Study Questions: A Helical Minibinder on Bacterial Acylneuraminate Cytidylyltransferase

How does a small protein grip a surface that is greasy in the middle and charged around the edge? That is the problem this site poses. The target is acylneuraminate cytidylyltransferase from bacteria, an enzyme that activates sialic acid by joining it to CMP. A binder here must bury oily side chains against the oily strip while giving the charged residues around it suitable partners.

Structures and outcomes alike are computed, not measured: each change in binding is a structure prediction model's judgement of that variant's interface. Whether any of these designs binds in reality is unknown.

Target sequence: MKIYAIIIARGGSKGVPGKNVKMLGDKPLIAHTILEAKKVPHISRVIVNTDDLDIARVSKEYGADVFMRPKELAEDLTEDLPVFTHHLNELKKIGDLPDMVVDLRATAPLRRAHRIQEGIELLMKAGKEGAHSVRAVSKAAKHPHKMWRVEGSYIQPFLPESFTGMKEPYNAPRQVLPRVYQNNGSMNAFWPETVLERGSMTGEKILGYIMEDWESVNIDTFIDFTLTEELIKVHPIT
Starting binder, 73 residues: MLSDKELVREILISAIRFIKAGKPSEDAEEEFAEYFSERYDIDDEIEFITAVIWRILRNNPEILRKFKEKFRE

Structure prediction before any mutation:
């Protein structure tokens, strides 16, 4: 089975300018993800998809292939689906379409190779009929039964009581509510058909696996970057 | 006015002290957020990272221990 890791990374980061090439410890942010992906035996290629020449240079330095993204697919509001659709169509044109894609983000630098391998193995075991994708998740910060939608001057529960069958779950202690999980932005895997035929990053049959809070830190701001630096100092990944 | 490094350090130290003084529980996150916000001016971004730090320390005893050692707490 031919499996490619694809790391999408644009140069126009707003929260932390030059984020993907900024040093995190002794190597650039994106290098942490490149090197972890290269440790995974199932992954035959690690490809960085970028519009930025500095990201491209750093990525090649750390042993990734580079796919240069058209600039119209690197705008602030560009969705992931068009980016992967374009990349996979270009691979298909040259007869190099992989059997599985692993979507990794440089902004989750603490996710280790064994977590990538876990997600790959789950999707492989399910097969194309069993699942369309797999996604890493972590424990949610807030419970959806404690969330509200606003309707004029009134509020309504975001999640209806019928979901749990519990009366007034928004007044219940959190410990009696069912556990919930959130996207952690660290890892997805999918079949090329999920993107190219279903038009979706995930499809409808989505496997999941749980990552710990510390490995799930996502970098959007300078303060996130600062926290991650502190975590590496006390809990080295390698 | 605190730099990002000073702020992250203050959140870490405050969370360690709060965990040591109180019962660890999943509901204690809101108690810590209120405790911290009463002592520091915070915005939404800082409120978010405060919750992240709390959960990391509460759920990972080895990480908590290493930060206790680093800050002599």

The target's oily strip includes Ile223, Leu227, Leu231 and Val234, with Trp214 alongside. Around it lie acidic Asp213, Asp224 and Glu230 and basic Arg174, Lys142 and Lys233. The starting binder is a bundle of four helices. Its Leu7, Val8, Ile49, Ile53, Ile56 and Phe67 cover the strip, while Glu30 pairs with the target's Arg174 and Lys70 with its Glu230. Each design below makes one swap in the incumbent, the best design so far, and a swap is kept only if it is predicted to improve on it.

1. Asp4, on the binder's helix 1, lightly touches the target's Phe222, Ile223 and Thr226. The swap is D4I. Can it be regarded as beneficial for engagement of the target? Prediction: No, it is inconsequential, and the incumbent stays. Ile4 makes fuller contact with the same three residues. Oily contact at this spot probably adds little to what the neighbouring side chains already supply.

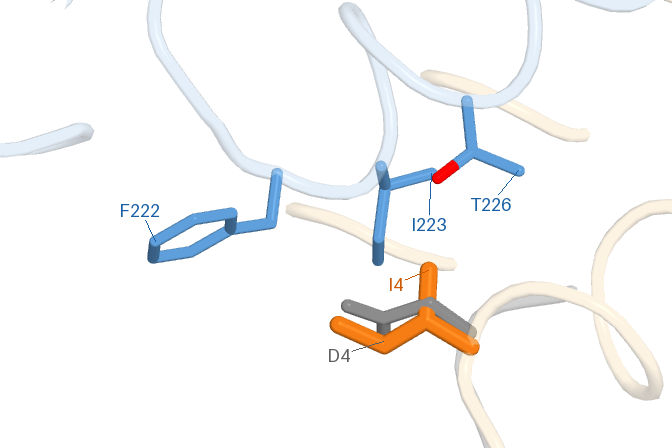
Close-up of D4I, with the old side chain in gray, the new one in orange and the target's Phe222, Ile223 and Thr226 in blue. These views use one predicted model apiece and draw its polar contacts as dashes; the discussion ignores those that don't recur across predictions.

2. The same Asp4, with the same light contacts, now becomes glutamate: D4E. What does this do to the strength of the complex? Prediction: Nothing notable, so the incumbent is unchanged. Glu4 reaches the target's Phe222 and Ile223 more fully but no longer touches Thr226. The swap keeps the negative charge and adds a little length, which seems to matter little here.

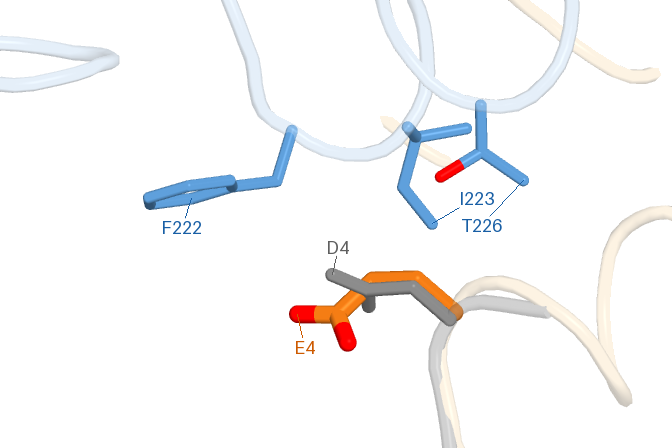
Close-up of D4E beside the target's Phe222, Ile223 and Thr226.

3. Phe67, on helix 4, lies against the target's Glu230, Leu231 and Val234. The swap is F67T. Is it true, as my colleague thinks, that this variant binds the target more poorly than the incumbent? Prediction: Yes, your colleague is right, and the predicted loss is large. The swap is dropped. Thr67 only grazes Val234, and the binder's Lys66 loses its hydrogen bond to that residue's backbone, although Lys70 now touches Val234. Threonine is probably too small and too polar to replace a large aromatic ring on this oily stretch.

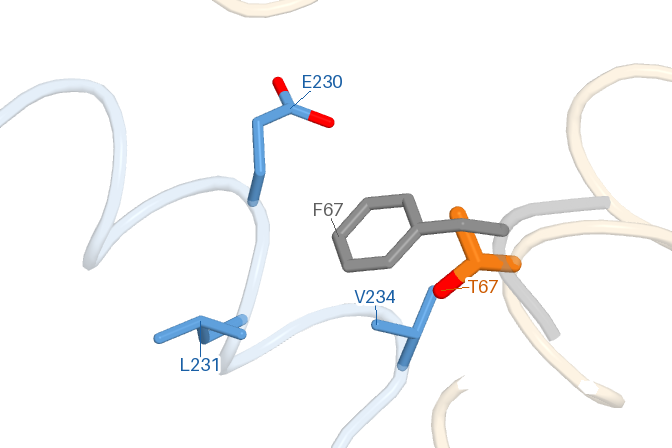
Close-up of F67T beside the target's Glu230, Leu231 and Val234.

4. Leu7, on helix 1, rests on the target's Ile223. The swap is L7E. Can it be regarded as beneficial for engagement of the target? Prediction: No, it is detrimental, and the incumbent stays. Glu7 hardly meets Ile223. Elsewhere the binder's Asp4 gains contact with Phe222, and its Glu29 forms a salt bridge with Arg174, yet these gains do not rescue the design. A charged side chain is likely a poor partner for oily Ile223.

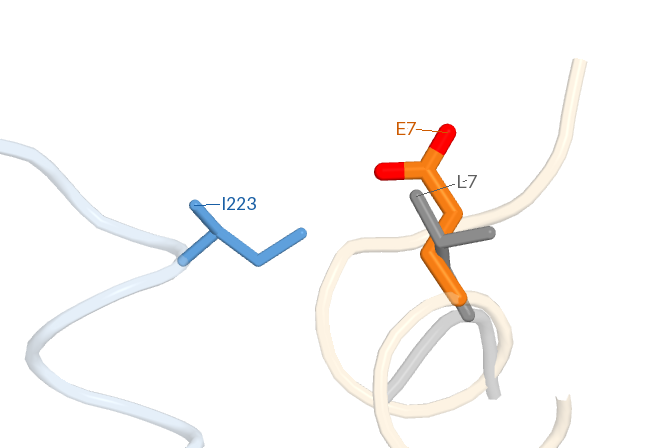
Close-up of L7E beside the target's Ile223.

5. Leu7 is swapped again, this time for an aromatic residue: L7F. It starts from the same contact with the target's Ile223. What does the swap do to the strength of the complex? Prediction: Weakens it, so the swap is not kept. Phe7 is oily but has only slight contact with Ile223, and the salt bridge from the binder's Glu30 to Arg174 disappears. The bulkier ring perhaps suits this position less well than leucine does.

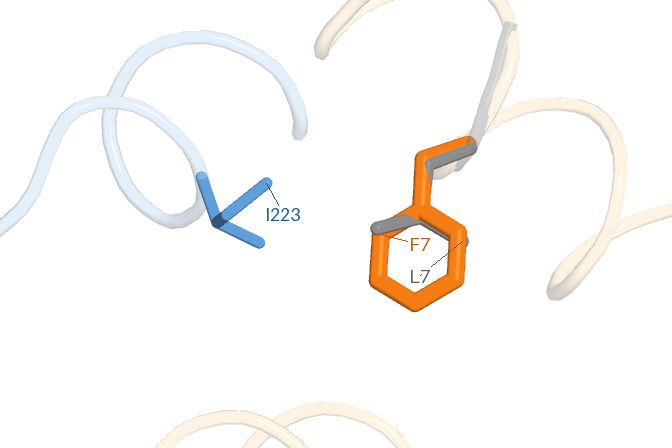
Close-up of L7F beside the target's Ile223.

6. Ile49, on helix 3, covers the target's Ile223 and Leu227. The swap is I49R. Is it true, as my colleague thinks, that this variant binds more poorly than the incumbent? Prediction: Yes, your colleague is right; the incumbent stands. Arg49 keeps contact with Ile223 and forms a salt bridge with the target's Asp224, but contact with Leu227 is gone. The new charge pairing apparently does not repay the loss of an oily side chain at this position.

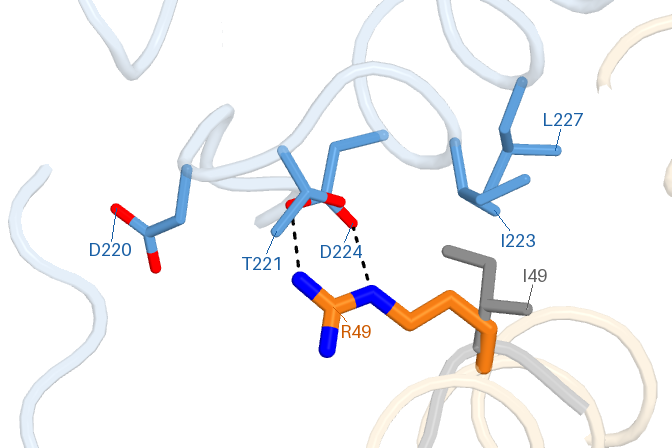
Close-up of I49R beside the target's Asp220, Thr221, Ile223, Asp224 and Leu227.

7. Ile56, also on helix 3, touches the target's Asp213, Trp214 and Leu231. The swap is I56M. Can it be regarded as beneficial for engagement of the target? Prediction: No, it is detrimental, and by a large margin. The incumbent stays. Met56 keeps Trp214 and Leu231 but loses Asp213. Around it, the binder's Glu29 takes over from Glu30 in pairing with Arg174, Glu47 forms a salt bridge with Lys142, and Ile63 reaches Leu231. With so much kept or gained, the contacts do not explain so steep a drop.

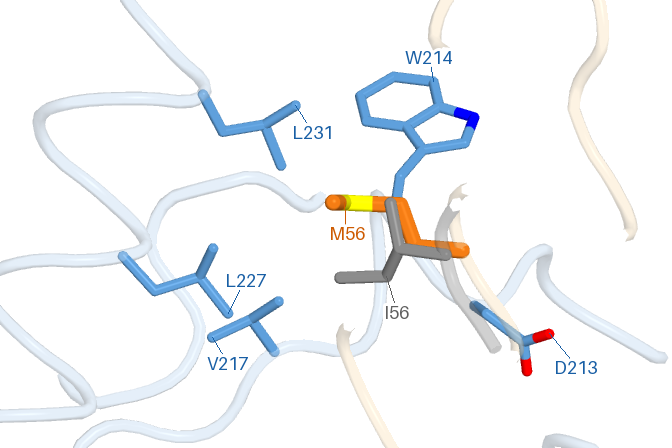
Close-up of I56M beside the target's Asp213, Trp214, Val217, Leu227 and Leu231.

8. Back at Ile49, which covers the target's Ile223 and Leu227, the swap is I49M. What does it do to the strength of the complex? Prediction: Weakens it, and the swap is set aside. Met49 keeps both contacts and adds one with Asp224, so the contact pattern does not account for the loss. One possibility is that methionine's more flexible chain is held less firmly than isoleucine's.

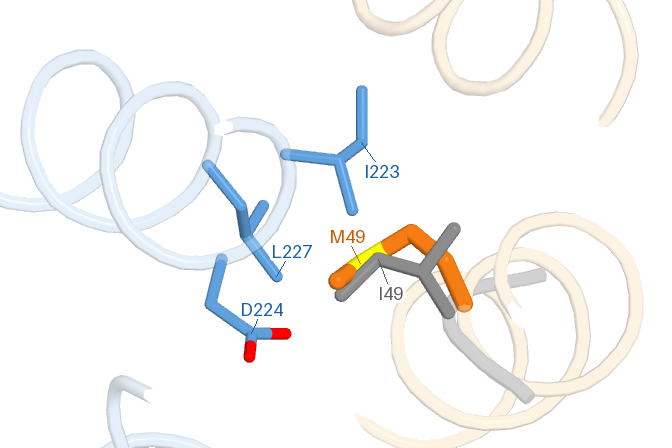
Close-up of I49M beside the target's Ile223, Asp224 and Leu227.

9. Asn59, near the end of helix 3, makes a hydrogen bond to the target's Asp213. The swap is N59S. Is it true, as my colleague thinks, that this variant binds more poorly than the incumbent? Prediction: No, it binds more strongly, so N59S is carried forward and becomes part of the new incumbent. Ser59 only brushes Asp213, and the binder's Glu45 loses its hydrogen bond to Thr221, while Ile63 gains contact with Leu231. That extra oily contact may help, but the contacts explain the gain only in part.

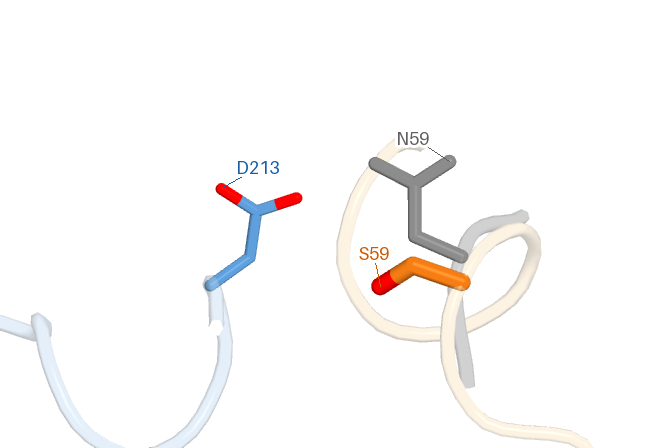
Close-up of N59S beside the target's Asp213.

10. With Ser59 in place, Asp4 still touches the target's Phe222, Ile223 and Thr226 only lightly. The swap is D4S. Can it be regarded as beneficial for engagement of the target? Prediction: No, it is inconsequential, and the incumbent holds. Ser4 has the same slight contacts. Elsewhere, the binder's Glu45 regains its hydrogen bond to Thr221, while Ile49 loses touch with Asp224. Removing the charge from a side chain with so little contact probably changes little.

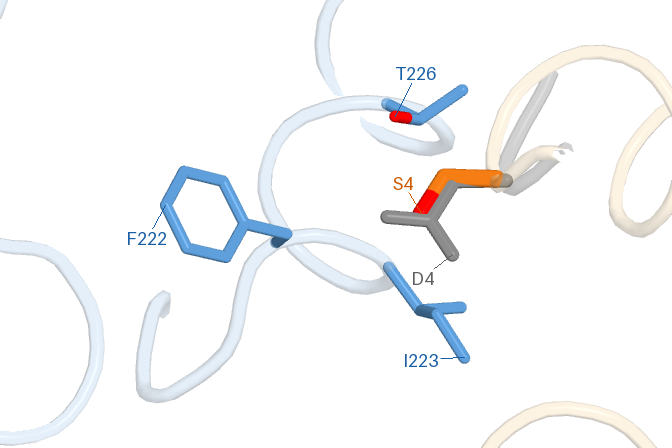
Close-up of D4S beside the target's Phe222, Ile223 and Thr226.

11. Phe48, on helix 3, just grazes the target's Asp224. The swap is F48R. What does it do to the strength of the complex? Prediction: Strengthens it, so F48R joins N59S in the new incumbent. Arg48 forms a salt bridge with Asp224. The binder's Asp4 also gains contact with Thr226, and Glu45 again has its hydrogen bond to Thr221. A positive side chain facing an acidic residue is the likely reason, and here the swap gives up only a marginal aromatic contact.

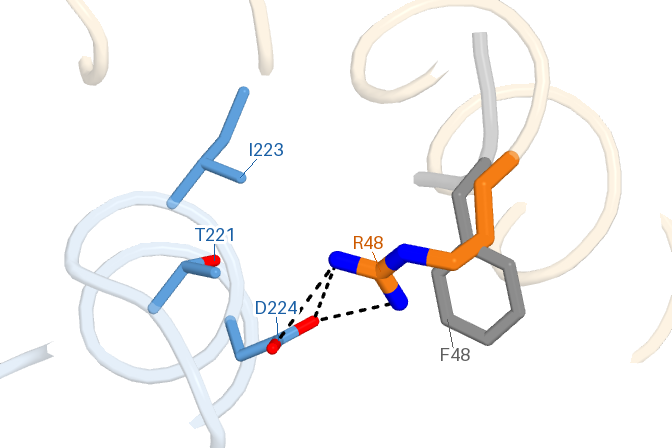
Close-up of F48R beside the target's Thr221, Ile223 and Asp224.

12. Glu30, on helix 2, paired with the target's Arg174 in the starting design but has only a faint contact with it in the incumbent. The swap is E30Q. Is it true, as my colleague thinks, that this variant binds more poorly than the incumbent? Prediction: No, binding is comparable, and the incumbent stays. Gln30 has no steady contact with the target. Little was probably at stake, since the charge removed was hardly engaged.

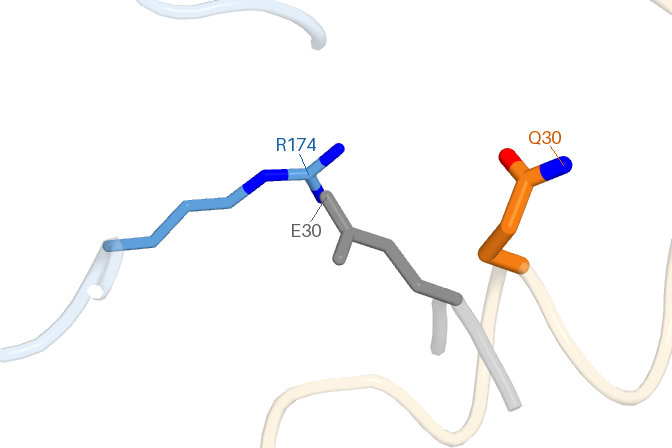
Close-up of E30Q beside the target's Arg174.

13. Asp4 now touches the target's Ile223 and Thr226 more firmly than it did at the start. The swap is D4N. Can it be regarded as beneficial for engagement of the target? Prediction: No, it is inconsequential; the incumbent is unchanged. Asn4 keeps both contacts. The two side chains are nearly the same size, and the lost negative charge had no salt bridge to the target.

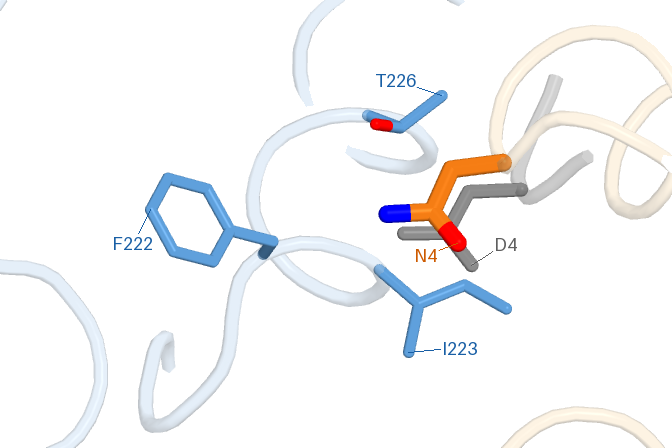
Close-up of D4N beside the target's Phe222, Ile223 and Thr226.

14. Glu31, on helix 2, has no steady contact with the target. The swap is E31D. What does it do to the strength of the complex? Prediction: Nothing notable, and the incumbent stays. Asp31 has no steady contact either. The charge is the same and the side chain only slightly shorter, so a neutral result is unsurprising away from the interface.

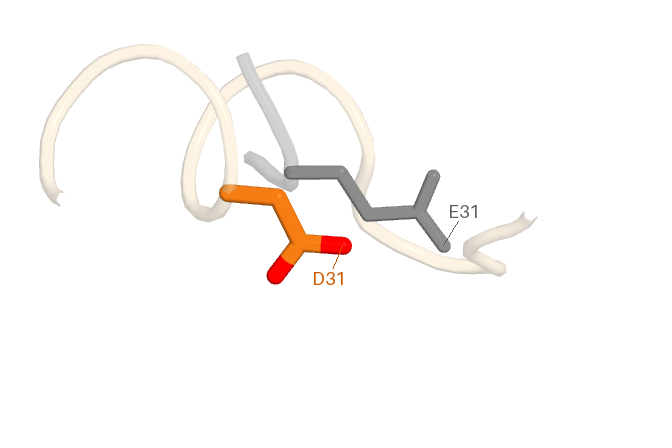
Close-up of E31D, where no target residue is close enough to be drawn.

15. Leu12, on helix 1, also lacks steady contact with the target. The swap is L12M. Is it true, as my colleague thinks, that this variant binds more poorly than the incumbent? Prediction: No, binding is comparable, so nothing is carried forward. Met12 just reaches the target's Leu227 and Glu230. One oily residue replaces another, and such slight new contacts probably add little.

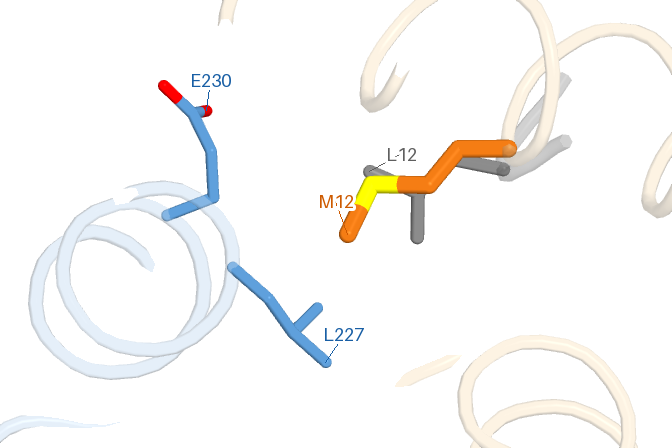
Close-up of L12M beside the target's Leu227 and Glu230.

16. I56M returns, now in an incumbent that carries Ser59 and Arg48. Ile56 again touches the target's Asp213, Trp214 and Leu231. Can the swap be regarded as beneficial for engagement of the target? Prediction: No, it is inconsequential, and the incumbent stays. Met56 loses Asp213 but gains Leu227 while keeping Trp214 and Leu231. The same swap was predicted to be very costly in the starting design. Its effect evidently depends on the surrounding sequence, though the contacts do not show why.

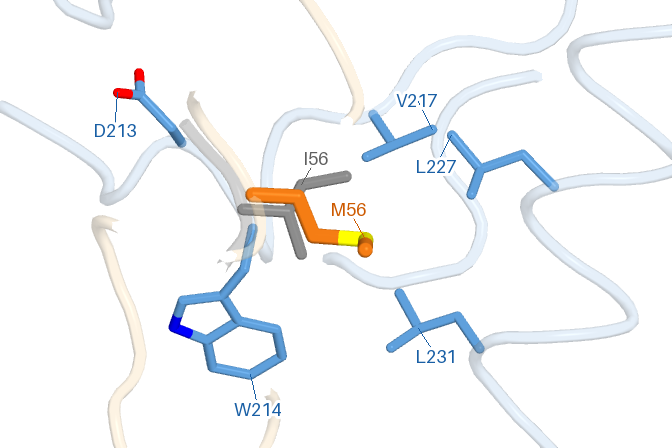
Close-up of I56M in the later incumbent, beside the target's Asp213, Trp214, Val217, Leu227 and Leu231.

17. Glu62, on helix 4, has no steady contact with the target. The swap is E62D. What does it do to the strength of the complex? Prediction: Nothing notable, so the incumbent remains. Asp62 merely skims the target's His235. With the charge kept and so little contact made, a small effect is to be expected.

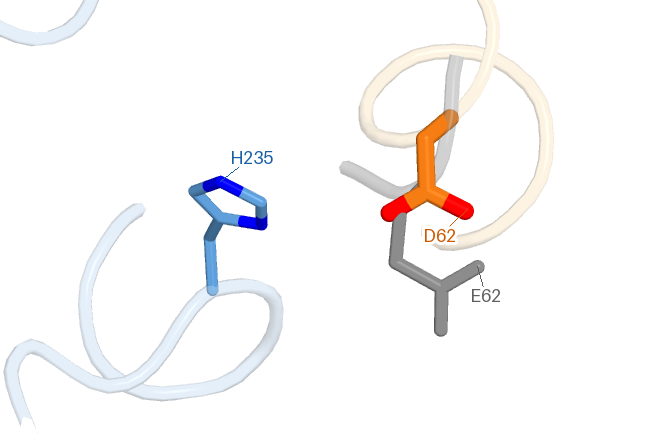
Close-up of E62D beside the target's His235.

The overall best design is therefore the starting binder with two swaps, N59S and F48R, and it is predicted to bind better than the start.

Final binder: MLSDKELVREILISAIRFIKAGKPSEDAEEEFAEYFSERYDIDDEIERITAVIWRILRSNPEILRKFKEKFRE

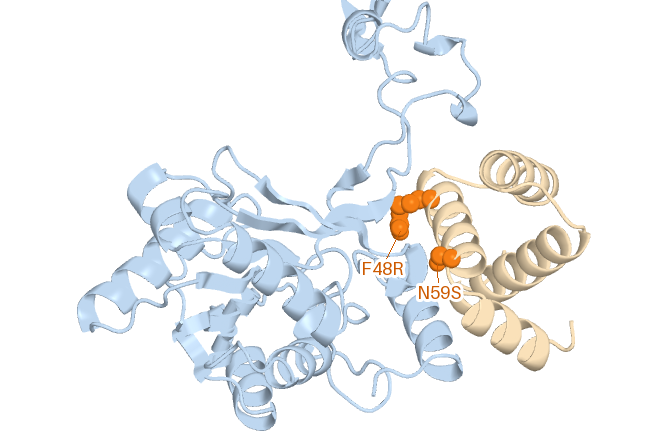
The whole final complex, with the target in pale blue, the binder in pale orange and the side chains that differ from the start shown as orange spheres.

What does this target want from a binder? The predictions favor an oily core facing Ile223, Leu227, Leu231 and Val234 of the target. Binder position 67 carries much of this: it needs a large aromatic side chain, and small, polar threonine is predicted to be very costly. Position 7 favors leucine over both glutamate and phenylalanine, so neither charge nor a bulkier ring is advisable there. Position 49 favors isoleucine over arginine and methionine. Position 56 suits an oily residue, but whether methionine can serve depends on the rest of the sequence.

Charge is best placed at the rim. Arginine is predicted to help at position 48 and to hurt at position 49, although it pairs with the target's Asp224 from either place. The difference seems to lie in what is given up: a grazing contact at 48, a well-used oily one at 49. In the final model, the binder's Glu29 pairs with the target's Arg174 and Lys70 with Glu230, though neither residue was itself varied. At position 59, serine is favored over asparagine despite a lost hydrogen bond, for reasons only partly clear.

Position 4 tolerates every residue tried, whether oily, acidic or neutral and polar. The single conservative swaps at positions 12, 31 and 62, and the loss of charge at position 30 in the later design, also change little. The predictions therefore favor protecting the oily core first, then matching charges at its edge, and avoiding any charge gained at the core's expense.